# Shaping a nanobody interface on a DUF5069 protein

The target is a DUF5069 domain-containing protein from a Verrucomicrobiales bacterium: MTLLMASIGYFWVETAHSGLIVDNVSIMFFVSQSLLTFAQYCGEYRPVSDVTYPRSPREQMAGWCWLPRFVDKIRLNAAGKLHPDYQPNFCHKGFDLAWLEAAGLEGDAFVRMVEATVTDGEVCDWVSRNARASDADKEAFREKMEFYGRDESNAELRALLQKRKENAGLGDRDDIQCFVDYIEADEGRS

The starting binder is a nanobody of 117 residues: QVQLQESGGGLVQAGGSLRLSCAASGSTLIFYSTGWYRQAPGKQRELVAVIYSTSKYYADSVKGRFTISRDNAKNTVYLQMDSLRPEDTAVYYCNADVFGGDWLDYWGQGTQVTVSS

This is the structural model for those sequences.
Amino acid sequence: MTLLMASIGYFWVETAHSGLIVDNVSIMFFVSQSLLTFAQYCGEYRPVSDVTYPRSPREQMAGWCWLPRFVDKIRLNAAGKLHPDYQPNFCHKGFDLAWLEAAGLEGDAFVRMVEATVTDGEVCDWVSRNARASDADKEAFREKMEFYGRDESNAELRALLQKRKENAGLGDRDDIQCFVDYIEADEGRS
Amino acid sequence: QVQLQESGGGLVQAGGSLRLSCAASGSTLIFYSTGWYRQAPGKQRELVAVIYSTSKYYADSVKGRFTISRDNAKNTVYLQMDSLRPEDTAVYYCNADVFGGDWLDYWGQGTQVTVSS
Repeated sequence: MTLLMASIGYFWVETAHSGLIVDNVSIMFFVSQSLLTFAQYCGEYRPVSDVTYPRSPREQMAGWCWLPRFVDKIRLNAAGKLHPDYQPNFCHKGFDLAWLEAAGLEGDAFVRMVEATVTDGEVCDWVSRNARASDADKEAFREKMEFYGRDESNAELRALLQKRKENAGLGDRDDIQCFVDYIEADEGRS
Repeated sequence: QVQLQESGGGLVQAGGSLRLSCAASGSTLIFYSTGWYRQAPGKQRELVAVIYSTSKYYADSVKGRFTISRDNAKNTVYLQMDSLRPEDTAVYYCNADVFGGDWLDYWGQGTQVTVSS
């Protein structure tokens, strides 16, 4: 029966992409009716549940890129399933902090709200009521995110991107031209 | 490759002040989310303060007492710690992160801060 995939440990929970974790113990979830992570793979194969990636930086909620990914990191962390590489203090650094600044939101309050909710709809409702950003501000954030690492005049950041590609065995990938491209490849979406 | 060197730790009386420095080589800190973490004996490492672009974050336990800043000409991030308390006693670590929270970062070796009562 396909029910098992829907309830799966996600670290989620679904077959190919989107990493919504609602109930990490049954997690594995949540998959569409395509595959069983519960019965068919019980003794053998569980690589997805051992390393659950947050959603792509490019996925959007409430008109915001990054937001689905940020929500996933918060929920994985609350469930004790966030891979150590994503550090427990994620919400106060880098593009998490940049997103909060662009949205005009306070990080601890946002994290508490996400932890107190179970659905993306609840998050979208709260963000729409509390963020102070125009559609132009949301687009400016997306452009900044997509441009990070792409600027040829920033030789140091370009060299760092190339170094990361090489360390991951992706050095020959000419389609990786910014850090978001790198994240997509490193997490297996491209 | 970024190398981070902390300095400025030491012993200070409660109510006193210290300024920690984190000097970087191998890359320019302006491109990083740079922060200070601390770890007291027997406790987990906790975030104290972060600076990224012009945005700053402080843990609630240090708001109003600690100030993070960056001197781009010296490629150095500072943590000014005022009104120090014994519970601020810890090893303080500098961290630089290219893409916040999603990747392993560069860390300094740590500098000890001890606040006596």

## The site

The target surface of interest combines helices and loops. It offers acidic side chains (D85, E101, D186), basic ones (K93, R164), and aromatic or aliphatic ones (Y86, F95, L97, Y148, L157, L160, F179). Residues are numbered sequentially along each chain, without an antibody numbering scheme.

Every structure described here, and every gain, loss or tie, is an estimate from computation, not a measurement. Each candidate adds two mutations to the best design so far and is compared with it. The starting nanobody has no reliably modelled position on the target.

## The binding loops

The first candidate combines Y57N in CDR2 with V98W in CDR3 and is expected to be a weaker binder. It trades an aromatic ring for a small amide and puts a bulky indole in place of valine. Neither it nor its parent docks convincingly, so no contact explains the result.

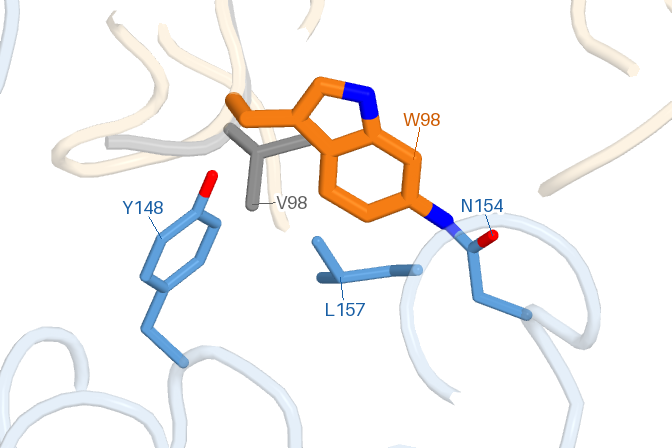
V98W near target Y148, N154 and L157, with the old binder laid onto the new pose; the old side chain is gray, the new one orange and target residues blue. Here and below, any dashes link polar atoms that lie close in one sampled model; only those that persist from model to model count as bonds in the text.

Y57V with L104M, in CDR3, also gives a predicted loss. Both new side chains are hydrophobic, but the binder's placement remains uncertain and the cause is unclear.

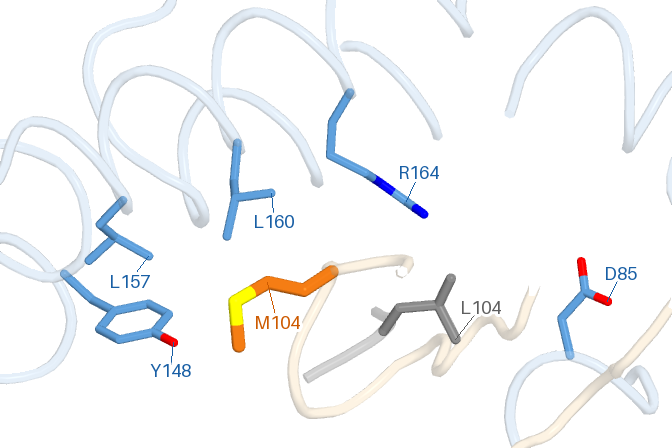
L104M with target D85, Y148, L157, L160 and R164.

Replacing adjacent CDR3 glycines, through G100L and G101H, is computed to be unfavorable. Glycine permits backbone angles that other residues resist, so the loop may lose a useful shape, though there is no dependable complex in which to check this.

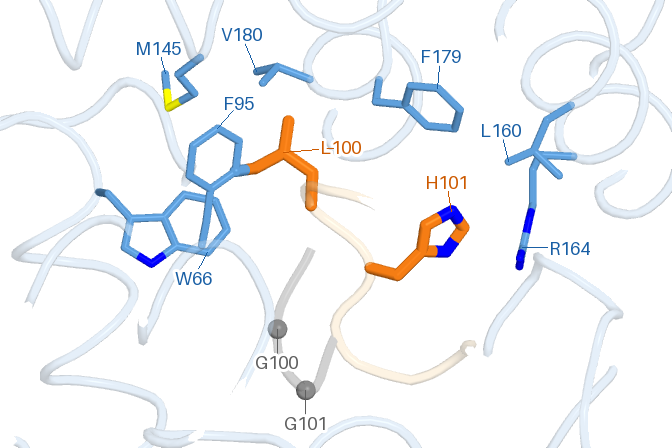
G100L and G101H near target W66, F95, R164 and F179, with the old binder laid onto the new pose.

With S33L in CDR1 and G101D, predicted affinity is lower. The added bulk and charge again yield no credible pose, and the starting sequence remains the best design so far.

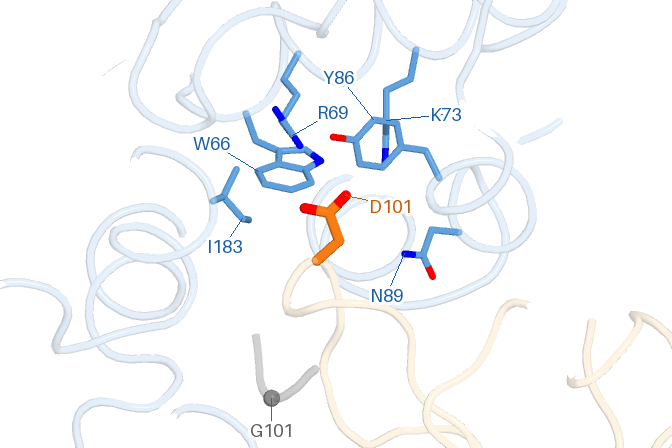
G101D near target R69, K73, Y86 and N89, with the old binder laid onto the new pose.

## CDR3 and the surface around D85 and F95

F99D and D102R together bring a large predicted gain, and the binder now takes up a defined position. Its D99 lies against target G94, F95 and Y148, hydrogen bonding to the F95 backbone and, through its own backbone, to Y148. Binder R102 rests on target D85 and Y86 and forms salt bridges with D85 and D186.

An aspartate at 102 would probably be repelled by those carboxylates, whereas arginine's long, positive side chain can bridge them. Both new residues make contacts, so the credit cannot be divided. Both mutations are carried forward.

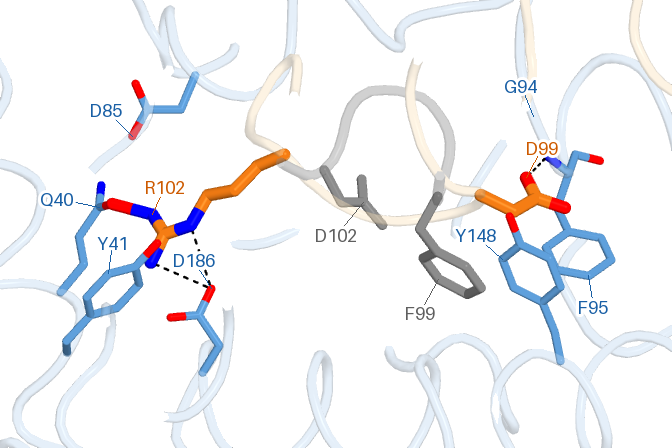
D102R and F99D with target D85, G94, F95, Y148 and D186.

On this background, Y57Q with G101D is expected to be a much weaker binder. In the parent, binder Y57 leans on target H92 and the G101 backbone hydrogen bonds to target N89. The candidate has no trustworthy pose at all. Removing the ring, constraining the loop or adding negative charge could each contribute, and the pair is discarded.

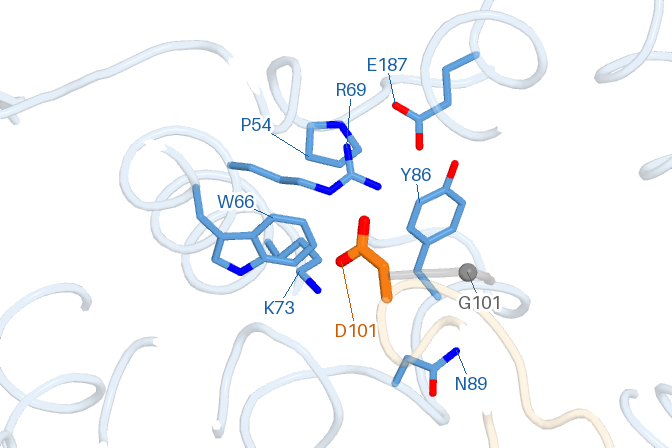
G101D near target R69, K73, Y86 and N89, with the variant laid onto the earlier design's pose.

## CDR1 and CDR2

Predicted affinity is higher with F31D in CDR1 and Y52F in CDR2. Binder residue 31 keeps its backbone hydrogen bond to target Y148. Where phenylalanine simply touched target N154, aspartate hydrogen bonds to it and also contacts L157. At 52, the ring keeps its contacts with target G94 and A98 and adds F95 and Y148, suggesting that it settles better into this largely nonpolar patch without its hydroxyl.

The pose also shifts, and the backbone of binder S55 gains a hydrogen bond to target E101. This candidate becomes the best design so far.

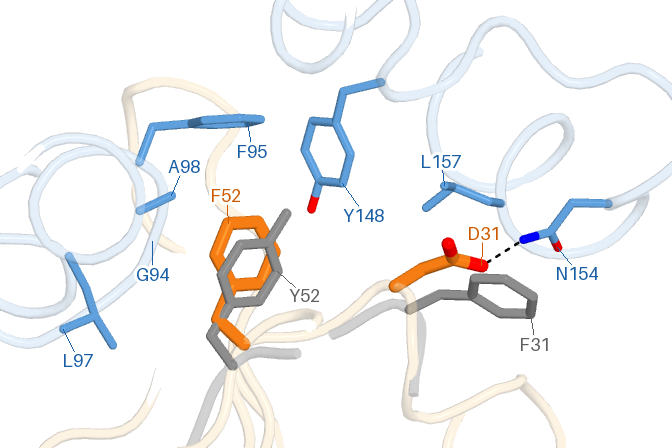
Y52F and F31D with target G94, F95, A98, Y148, N154 and L157.

S53P and Y57N, both in CDR2, are computed to be unfavorable. Proline loses the hydrogen bond that binder S53 makes to target K144. N57 still reaches target L97 but loses the tyrosine's contact with H92. The binder moves and gains hydrogen bonds from its Y37 to target K93 and from R102 to target Y53, but these apparently do not compensate. Neither mutation is kept.

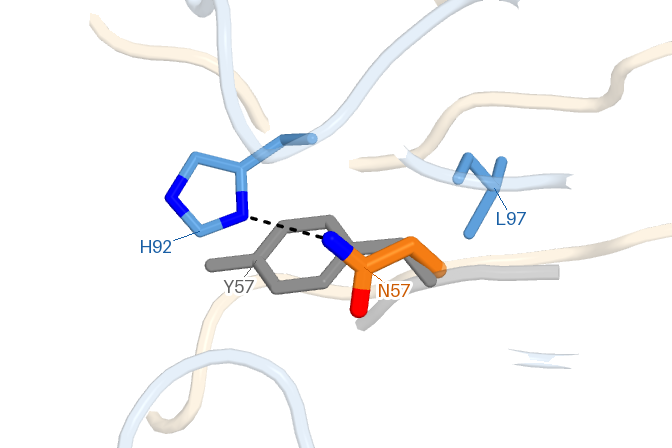
Y57N with target H92 and L97.

## The end of CDR3 beside P88

The candidate carrying W103A and D105E is expected to be a much stronger binder. Alanine gives up the tryptophan's packing against target D85, yet preserves the main-chain hydrogen bond to that residue and the contact with P88. Binder D105 had no persistent partner, whereas the longer E105 reaches P88.

Hydrogen bonds also appear from binder Y37 to target K93, from the G101 backbone to target N89, and from R102 to target Y53. One plausible reading is that the loop seats better without the indole, although the longer glutamate may matter too. Both mutations join the best design so far.

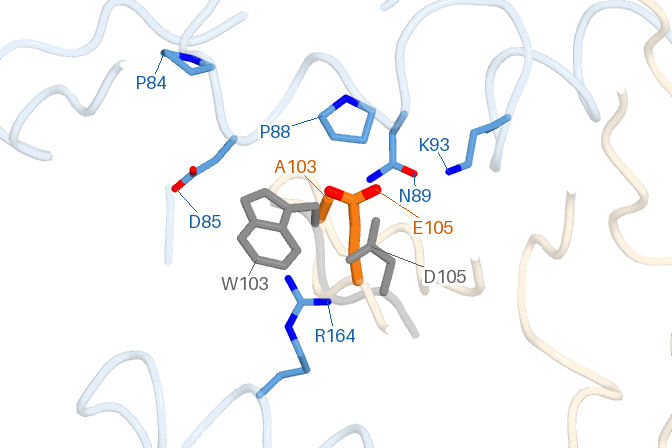
W103A and D105E with target P84, D85, P88, N89 and K93.

## Contacts around K93, L97 and L160

S53L with K56T leaves predicted affinity about the same. Binder S53 has no lasting contact by this stage, and leucine adds packing against target F95 and K144. At 56, lysine only grazes target L97 and E101, and threonine grazes L97. Elsewhere, binder D97 gains a hydrogen bond to target N89, while G101 loses its own and S33 loses contact with target K93. These changes may cancel, and the pair is not adopted.

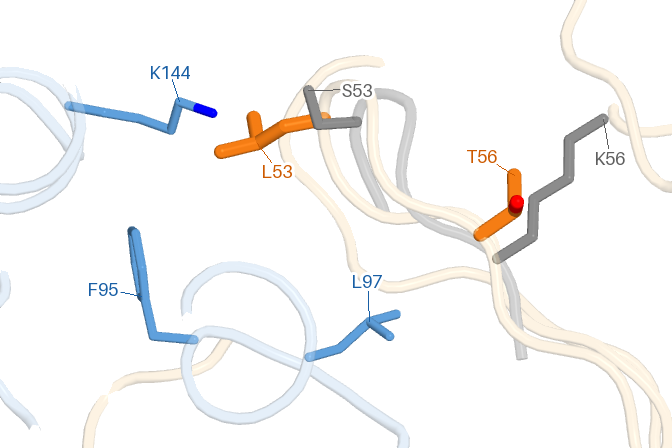
S53L and K56T with target F95, L97 and K144.

A predicted loss follows S33Y and A103Q. Binder S33 sits against target K93 and hydrogen bonds to the G94 backbone. Tyrosine still touches K93, but bonds to target N89 instead. Q103 keeps alanine's contacts and adds packing on target D85.

The network around target K93 suffers: binder N95 loses its hydrogen bond there, and binder D97 switches its salt bridge to target R164. Crowding by the new ring is a reasonable inference, but the glutamine cannot be ruled out. The candidate is set aside.

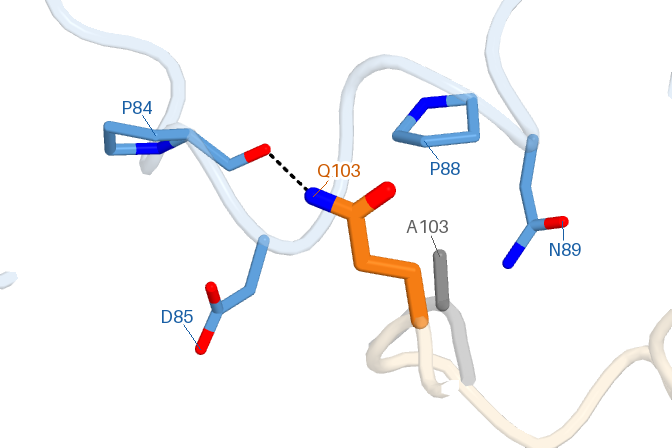
A103Q with target P84, D85, P88 and N89.

K56T, now paired with V98L, is computed to be roughly neutral. Threonine again only brushes target L97. Binder V98 packs against target L160 and F179 and makes a backbone hydrogen bond to R164; of these, leucine retains only F179. Nearby contacts are both gained and lost, including a new hydrogen bond from binder D99 to target N89. The best design so far is unchanged.

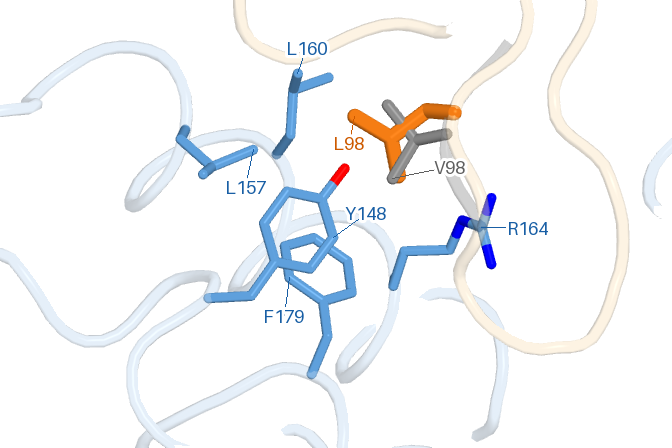
V98L with target Y148, L157, L160, R164 and F179.

D31Y and V98I likewise make no appreciable difference to predicted affinity, and are not kept. Isoleucine, branched close to the backbone like valine, reproduces its contacts. Binder Y31 preserves the hydrogen bonds to target Y148 and N154 and the contact with L157, and adds packing on N154. Position 31 evidently has room for a ring.

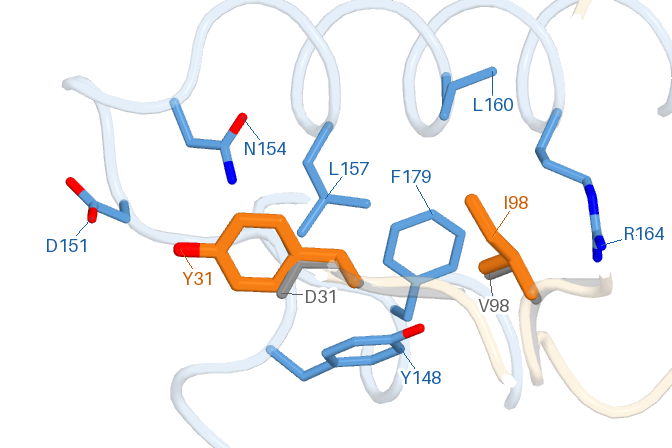
V98I and D31Y with target Y148, N154, L157, L160, R164 and F179.

D31F with Y57T is expected to be a weaker binder and is dropped. F31 packs on target N154 and L157 and keeps the backbone bond to Y148, but loses the hydrogen bond to N154 that aspartate and tyrosine both make. T57 still touches target H92 and L97, although binder V50 loses contact with L97. Either the missing hydrogen bond or the smaller side chain at 57 could account for the result.

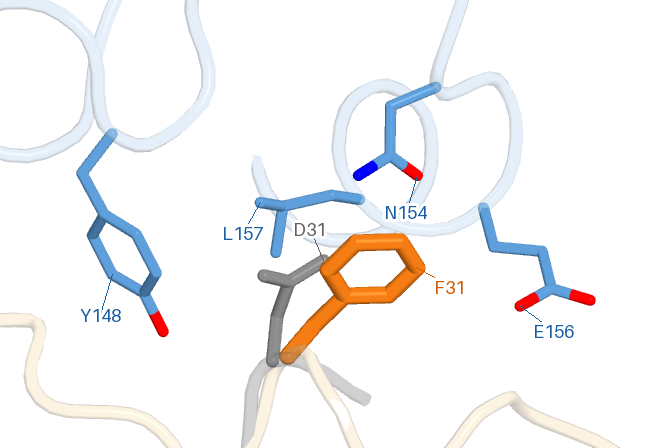
D31F with target Y148, N154, E156 and L157.

## The CDR3 tip beside D186

Predicted affinity is far lower with V50I in CDR2 and R102E. I50 keeps valine's contact with target K93 but loses L97. E102 has no stable partner, forfeiting the salt bridges to target D85 and D186, the packing on D85 and Y86, and the hydrogen bonds to Y53 and R164. Binder N95, D99 and G101 lose contacts as well.

Charge reversal beside an acidic patch is the likeliest cause, consistent with the earlier predicted gain when arginine replaced aspartate here. Neither mutation is retained.

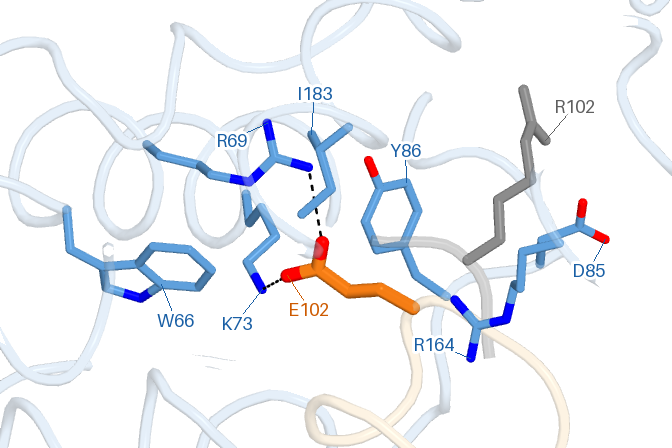
R102E with target R69, K73, D85, Y86 and R164.

T54Y in CDR2 with G101I produces a large predicted loss. Binder T54 makes only glancing contact with target E101, and tyrosine finds no regular partner. I101 packs against target Y86 and D186 but lacks glycine's backbone bond to N89. Meanwhile, binder D99 loses its packing on target G94 and F95, and R102 loses its bond to target Y53. A side chain at 101 probably distorts the loop, which fits the poor showing of the histidine and aspartate candidates.

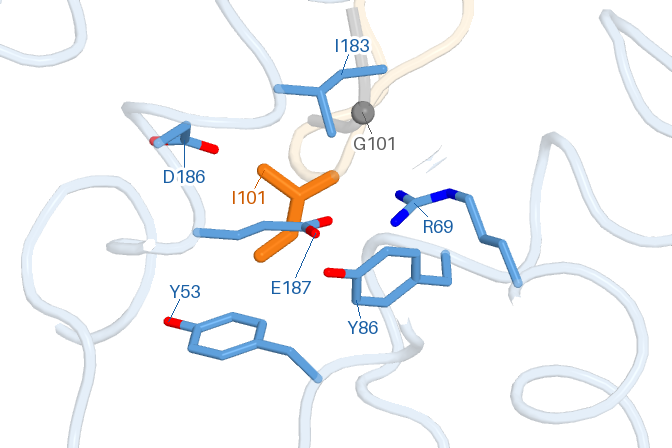
G101I with target Y53, R69, Y86, I183 and D186.

## The complete interface

The best design overall carries F31D, Y52F, F99D, D102R, W103A and D105E: QVQLQESGGGLVQAGGSLRLSCAASGSTLIDYSTGWYRQAPGKQRELVAVIFSTSKYYADSVKGRFTISRDNAKNTVYLQMDSLRPEDTAVYYCNADVDGGRALEYWGQGTQVTVSS

It is expected to be a much stronger binder than the starting nanobody, and its interface is modelled with confidence.

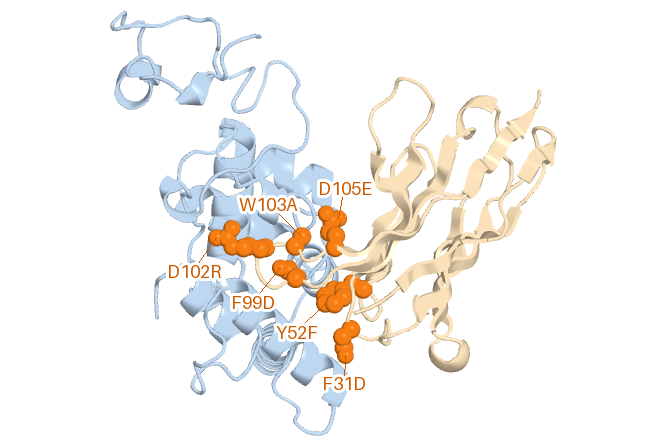
The whole final complex, with the target pale blue, the binder pale orange and the side chains that differ from the start as orange spheres.

## What this target wants from a binder

The predictions favor an interface centered on CDR3, with arginine at 102 facing target D85 and D186, aspartate at 99 bonding to the target's F95 backbone, and glycine at 101. Alanine at 103 and glutamate at 105 suit the surface at target P88. Position 98 accepts valine, isoleucine or leucine against target F179. Binder S33, Y37, N95 and D97 surround target K93 with polar and charged partners.

In the other loops, the predictions favor phenylalanine at 52 against target G94, F95 and A98, tyrosine at 57 over target H92 and L97, and a side chain at 31 that can hydrogen bond to target N154. Position 56 appears tolerant.

They argue against negative charge at 102, any of the tested replacements for G101 or Y57, and bulk at 33 or 103. Because mutations always come in pairs, these preferences are inferences, best supported where several candidates agree.